# Fitting a minibinder to the loops of an Acidianus nucleotide-binding protein

A phenylalanine flanked by two prolines marks the site on our target, a CobQ/CobB/MinD/ParA nucleotide binding domain-containing protein from Acidianus. The binder is a helical miniprotein of 65 residues. All structures here, and all gains, losses and ties in binding, are computed rather than measured.

Target: MIIKIHGVKGGSGKTTISKYLFYYFRKKERKRVSLHSVEEIVKCDNPEIIILDNVNLTIKNGNIEWKLFVTDPQSLELSLNYVKKDDDFIIVNKVSPFPCEQNEIIKKVYKFRSVLVPFNGKLFYDEYDELAEPTLNRLAENLLGLRKDRLIVPFQQ

Starting binder: SIIIRYIKQYLEVAKGNKEFAKKVLDEYNEMEEVRKEGKLPSYFSEEDWKELEKLMKEFKEDLKQ

Co-folded model of the target and the binder:
Amino acid sequence: MIIKIHGVKGGSGKTTISKYLFYYFRKKERKRVSLHSVEEIVKCDNPEIIILDNVNLTIKNGNIEWKLFVTDPQSLELSLNYVKKDDDFIIVNKVSPFPCEQNEIIKKVYKFRSVLVPFNGKLFYDEYDELAEPTLNRLAENLLGLRKDRLIVPFQQ
Amino acid sequence: SIIIRYIKQYLEVAKGNKEFAKKVLDEYNEMEEVRKEGKLPSYFSEEDWKELEKLMKEFKEDLKQ
């Protein structure tokens, strides 16, 4: 399975999401996972999952199975002009904990398969990201085919 | 609660930026109107609301400095 993470704006949190998915698949699902990003490359032998974090890498004998378009609330309206038909999910990162922004985002993305990821103000989000973990875990379950959610929101019950 | 913890982190970042702080104040004011209509999400308890009111009072005081 090859997962590509991309978007039009730097600083939307693509690498943060990519590193969390790498952690989830490797630790929680015990998969062999490779991560390829601008900042780091973590390889393993015979990877079951390959995560391409904003890199144009061609995998021999493999096709991209998932395309994840990452944006944020500030850039969302502009970003929607660049979403392609083959983008499988729109991930809106850095979403406010307040309901009004979430409702506005949902109105803009309702025709797309979408994920709203909570704002995290800490550099080490793994230690302080208990709210985002359920959202990102649910995204990962969709990528494994274990769920078929059309919309994933920050406070899913 | 988890929602209050993320609100605390959000407020800490907003303190450092006047435009962000104004956005947060506007978001809270809109939420107050939603609460008056009884339309808050089920995950937002009365205890969460009381803590939010306390946090926003402190946040407004911090912005005056």

That phenylalanine is F98. Binder helix 2 lies against it, while helix 1 runs past target P97, F119, L131 and F155. Below, residues numbered above 65 are the target's and the rest are the binder's. Each design is built on the current lead, initially the starting binder, and compared with it.

## Q9->L + F20->W

With Q9->L + F20->W, predicted affinity falls sharply. In helix 1, Q9 only grazes target N120 and G121, whereas leucine rests on L131. In helix 2, tryptophan keeps the F119 contact of F20. These contacts do not explain the loss.

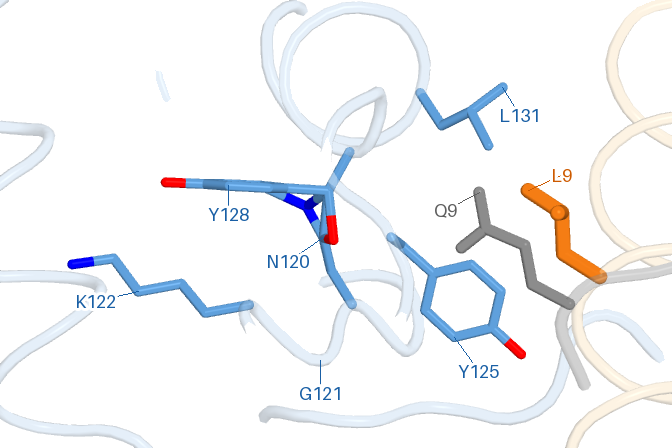
Q9->L near target N120, G121 and L131, with the old side chain gray, the new one orange and target residues blue. Here and below, any dashes link polar atoms that lie close in one sampled model; a bond that most other predictions lack is treated as absent in the text.

## I2->L + Q9->M

The complex bearing I2->L + Q9->M is likely looser than the current lead's. At the start of helix 1, leucine keeps L131 and adds E130 and F155, while M9 settles against F119 and N120. Extra contacts alone evidently do not ensure a better prediction.

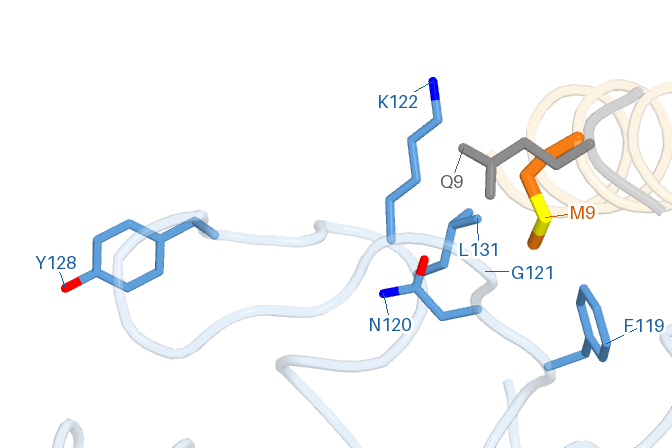
Q9->M beside target F119, N120 and G121.

## Y6->F + E27->N

With Y6->F + E27->N in place, modelled binding is much weaker. F6 spreads over more of the target, and N27 in helix 2 turns a potential repulsion from E101 into a hydrogen bond. However, position 27 and Y10 both lose their hydrogen bonds to target S96, and Y28 and L52 leave F98, which may outweigh those gains.

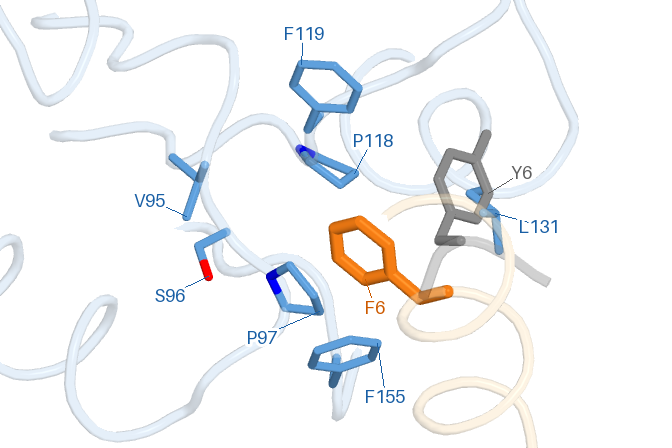
Y6->F among target P97, P118, F119, L131 and F155.

## Y6->A + I7->Y + Q9->N

The Y6->A + I7->Y + Q9->N variant looks like a better binder in the model and becomes the current lead. Alanine gives up the tyrosine's contacts with P118, F119 and L131, touching F155 instead. Where I7 simply packed on P97, Y7 hydrogen-bonds to its backbone and also reaches F98. N9 fits against N120 and L131 and bonds to the G121 backbone. Polar groups that satisfy a loop's backbone plausibly help, though no single replacement can take the credit.

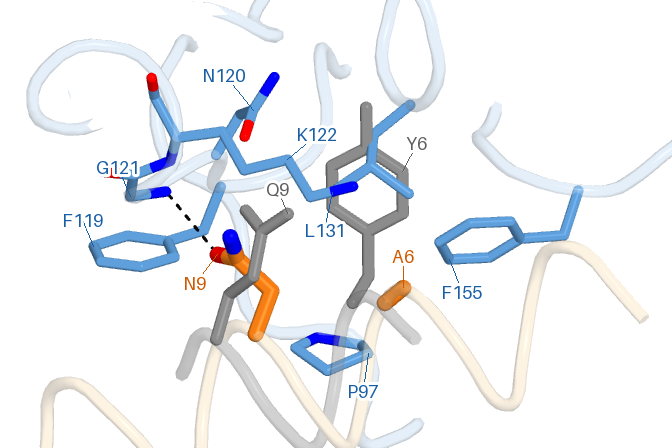
Y6->A and Q9->N with target N120, G121, L131 and F155.

## I3->V + A6->K + N9->H

The replacements I3->V + A6->K + N9->H severely compromise predicted affinity. I3 and A6 both touched F155, and N9 held the G121 backbone. The variant cannot be placed reliably on the target, so its own contacts are unknown.

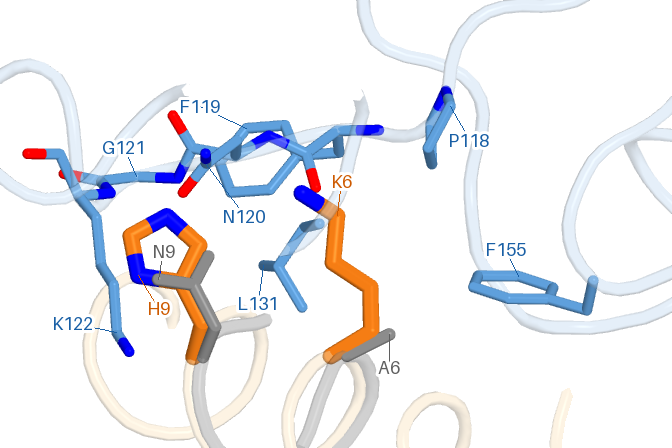
N9->H and A6->K, laid onto the earlier design's pose, near target N120, G121 and F155.

## N9->A + F20->H

Under N9->A + F20->H, computed affinity drops steeply. Alanine touches F119 but has no amide to offer G121, and the more polar H20 loses F119 without finding another partner. Y10 also loses its bond to S96, so several anchors go together.

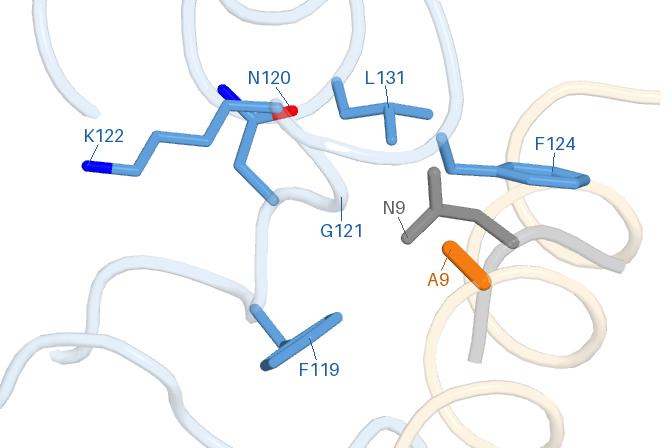
N9->A beside target F119, N120 and G121.

## Y7->R + E27->D

The complex with Y7->R + E27->D is likely far looser than the current lead's. Arginine preserves the tyrosine's contacts with P97 and F98. The shorter D27 trades S96 for the backbone of C100 and E101, and N9 lets go of N120 and G121. These lost polar contacts are the likelier cause.

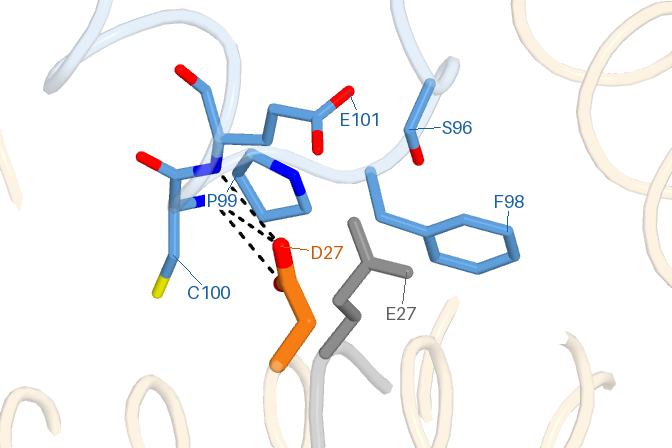
E27->D near target S96, F98, C100 and E101.

## I2->V + R5->P + Y7->F

With I2->V + R5->P + Y7->F, predicted binding is about the same, and the current lead stays. V2 loses L131 and P134, P5 forfeits the salt bridge to E130, and F7 packs on P97 and F98 without the backbone hydrogen bond. None of the lost interactions seems essential.

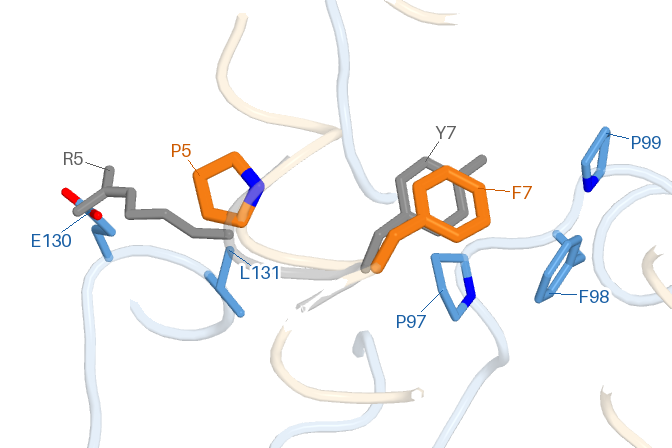
Y7->F and R5->P with target P97, F98, E130 and L131.

## E27->F + E30->D

The E27->F + E30->D variant looks like a much worse binder in the model. F27 packs on F98 and E101 but cannot hydrogen-bond to S96, while D30 keeps the helix 2 contact with C100. N9 again releases N120 and G121. Added hydrophobic surface appears a poor substitute for these bonds.

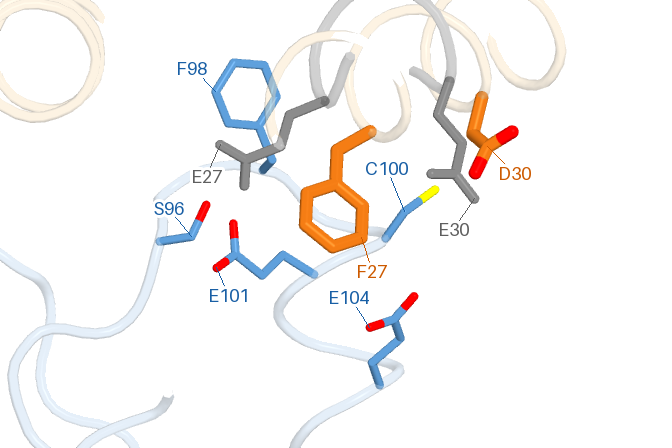
E27->F and E30->D near target S96, F98, C100 and E101.

## I2->Y + R5->G

The pair I2->Y + R5->G spares predicted affinity without displacing the current lead. Y2 exchanges P134 for F155 and bonds to the L131 backbone. Glycine removes the E130 salt bridge, which again seems dispensable, perhaps because water competes for such charges.

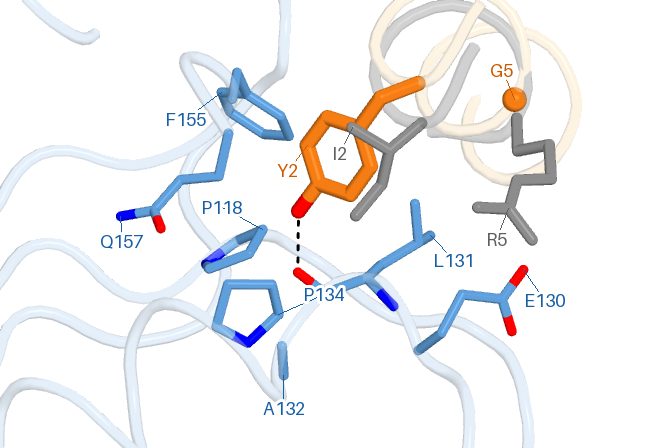
I2->Y and R5->G near target E130, L131, P134 and F155.

## I2->R + Y43->E

With I2->R + Y43->E, computed affinity holds steady, so neither is kept. R2 retains L131 and P134, adds F155, and hydrogen-bonds to T135 and the backbone of L131 and P154. Position 43, in a binder loop, only skims the target before and after. The new bonds bring no net predicted gain.

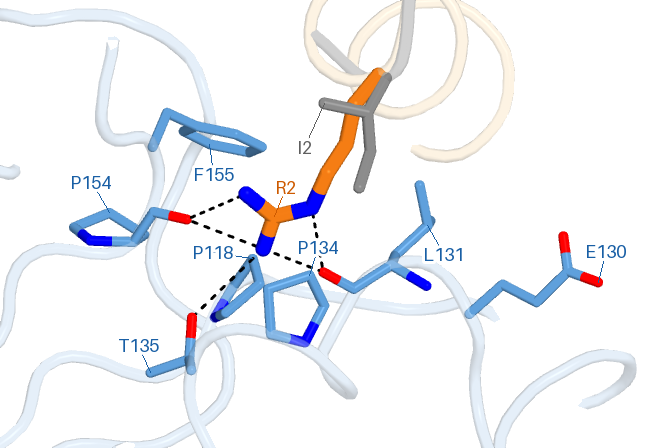
I2->R among target L131, P134, T135, P154 and F155.

## I2->W + Y10->E

The complex carrying I2->W + Y10->E is likely much looser than the current lead's, and the binder sits differently. Y10, in helix 1, bonded to S96 and packed across S96, P97, F98 and F119. Glutamate instead lies along F98, P99 and C100, bonding to the C100 backbone, while W2 moves to V153 and F155. Losing a ring that spans both target loops may explain the shift.

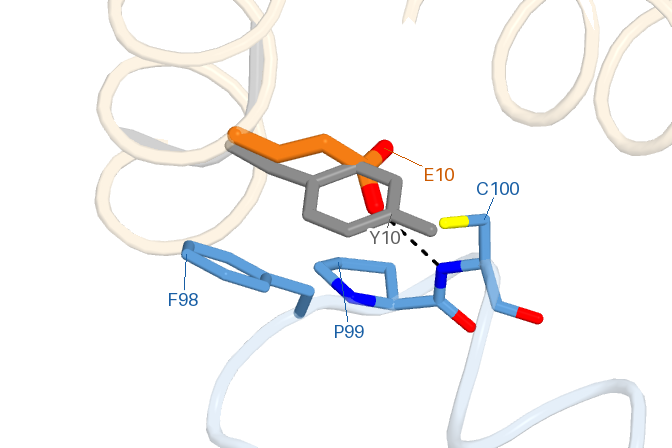
Y10->E by target F98, P99 and C100, with the old binder laid onto the new pose.

## Y10->F + Y43->L

With Y10->F + Y43->L in place, predicted binding is far weaker, and no trustworthy pose emerges. Phenylalanine keeps the ring but lacks the hydroxyl for bonding to S96. Since Y43 hardly touched the target, suspicion falls on that hydroxyl.

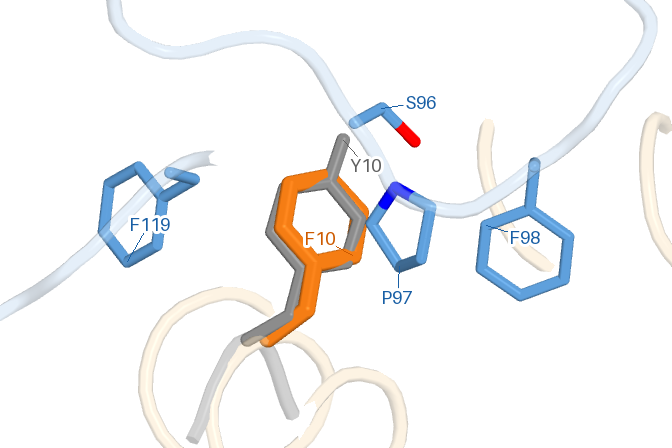
Y10->F with target S96, P97, F98 and F119.

## I3->Y + Y10->R + E30->R

The I3->Y + Y10->R + E30->R variant is predicted to be a worse binder. Y3 still meets F155, and R30 still meets C100. The long R10 covers the same residues as the tyrosine but misses the S96 bond. K23 also loses its salt bridge to E101, so either loss could contribute.

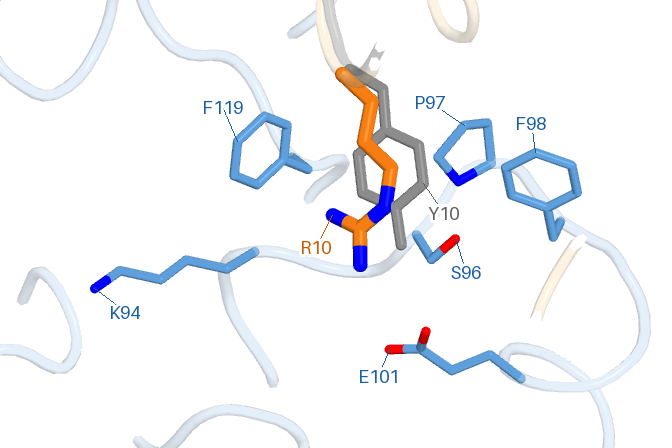
Y10->R among target S96, P97, F98 and F119.

## A6->Y + Y7->R + Y10->F

The combination A6->Y + Y7->R + Y10->F badly compromises computed affinity. It restores bulk at position 6, by F155, and removes both tyrosines that bonded to the S96 and P97 stretch. With no dependable pose, the cause remains uncertain.

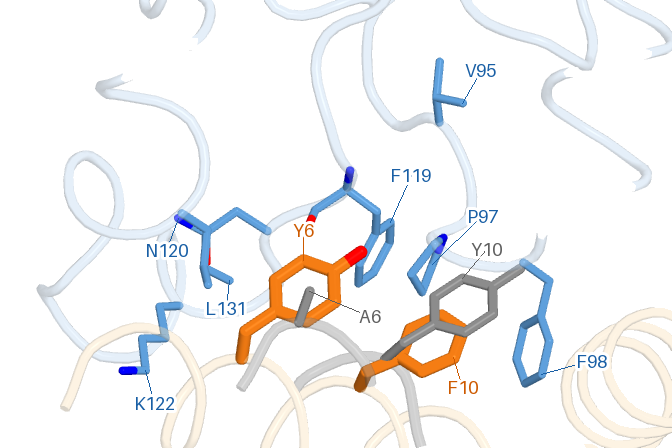
Y10->F and A6->Y, laid onto the earlier design's pose, near target P97, F98, F119 and L131.

## R5->K + V34->L

Through R5->K + V34->L, predicted affinity rises, and this design becomes the current lead. Lysine preserves the E130 salt bridge. In helix 2, V34 made no lasting contact, whereas the longer leucine reaches the nonpolar ring of P99. That packing is a plausible source of the gain, though neither replacement is tested alone.

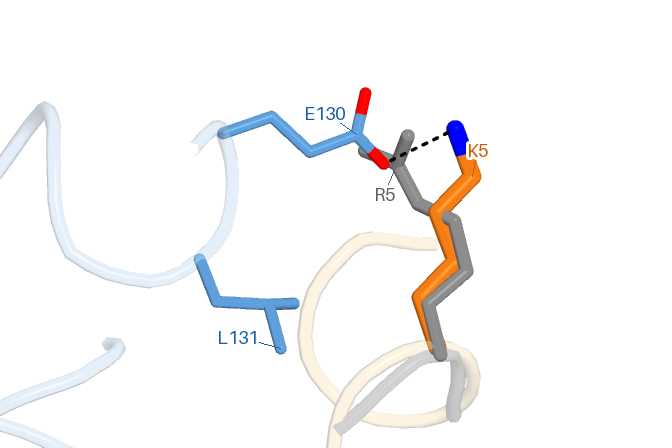
R5->K beside target E130 and L131.

## F20->Y + E30->T

The complex with F20->Y + E30->T is likely far looser than the current lead's. Y20 abandons F119 for a hydrogen bond to Q74, while T30 stays on C100. N9 also loses its packing and hydrogen bond with N120. The bond to Q74 seems a poor exchange.

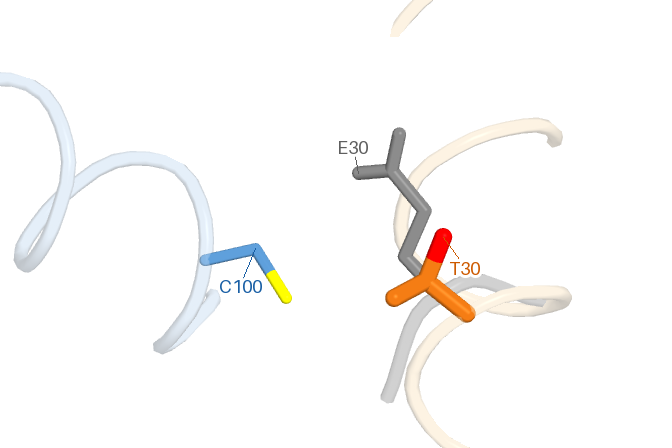
E30->T next to target C100.

## N9->G + Y28->S + M31->W

With N9->G + Y28->S + M31->W, modelled binding is much weaker. Glycine surrenders the contacts with N120, G121 and L131, and tends to destabilize helices. In helix 2, S28 still touches F98, and W31 still touches F98 and P99. Position 9 shows the clearest loss, although the size changes around F98 could also matter.

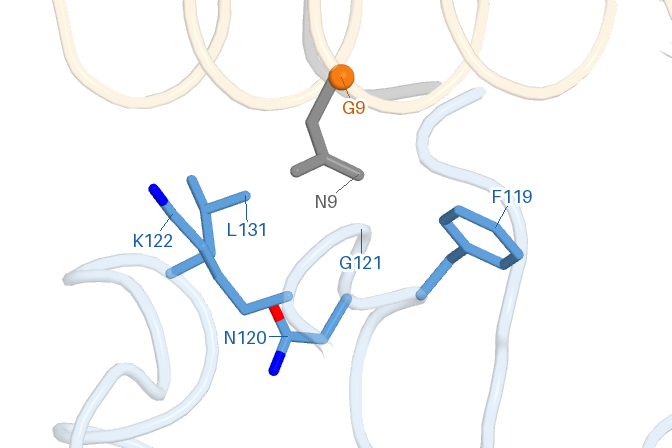
N9->G near target F119, N120, G121 and L131.

## F20->Y + E27->V + L40->M

The F20->Y + E27->V + L40->M variant looks like a far worse binder in the model. Y20 again leaves F119, only brushing Q74. V27 packs on F98 and E101 without bonding to S96, and N9 loses N120. Loop position 40 has no persistent target contact either way, so the other replacements are likelier causes.

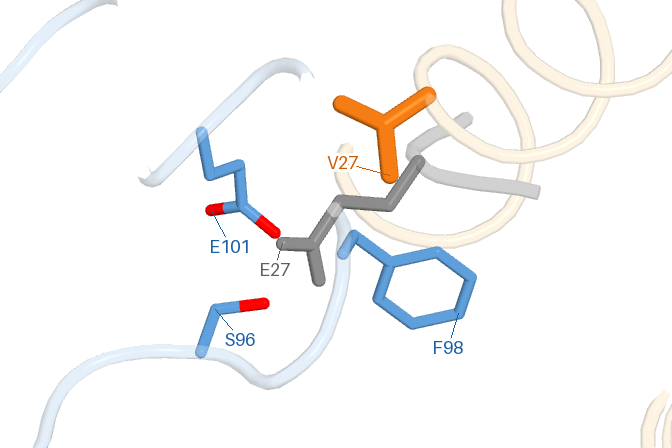
E27->V near target S96, F98 and E101.

## The resulting complex

The best design overall carries R5->K + Y6->A + I7->Y + Q9->N + V34->L. It is predicted to bind better than the starting binder, with a confidently modelled interface.

Final binder: SIIIKAYKNYLEVAKGNKEFAKKVLDEYNEMEELRKEGKLPSYFSEEDWKELEKLMKEFKEDLKQ

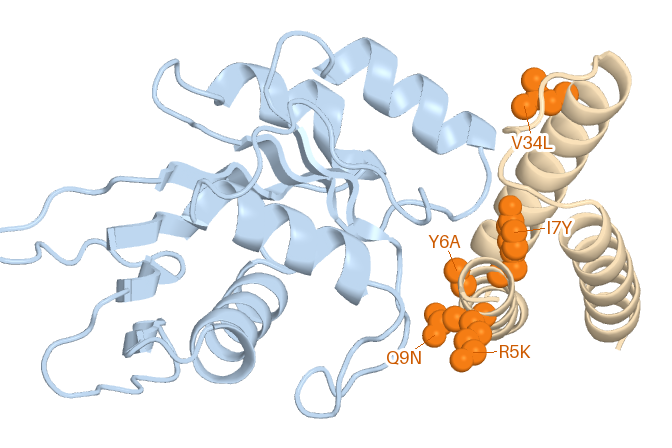
The final complex, with the target pale blue, the binder pale orange and side chains that differ from the start as orange spheres.

## What this target wants

The predictions favor nonpolar packing around target F98 and F119, secured by hydrogen bonds to the loops that carry them. Binder Y7, Y10, V24, Y28 and M31 surround F98, with M31 and L34 covering P99. Y10, V13 and F20 meet F119. The favored polar anchors are tyrosine at 10 and glutamate at 27 for S96, and asparagine at 9 for N120 and G121.

Position 6 fares best as a small residue alongside N9 and an aromatic ring at 7, whose hydroxyl seems optional. Positions 2 and 5 accept varied side chains, and extra hydrogen bonds from position 2 bring no evident benefit.

The predictions argue against replacing Y10, N9 or F20, and against changing E27 merely because it lies near the like-charged E101. Every design here combines replacements, so these preferences are inferred from recurring patterns.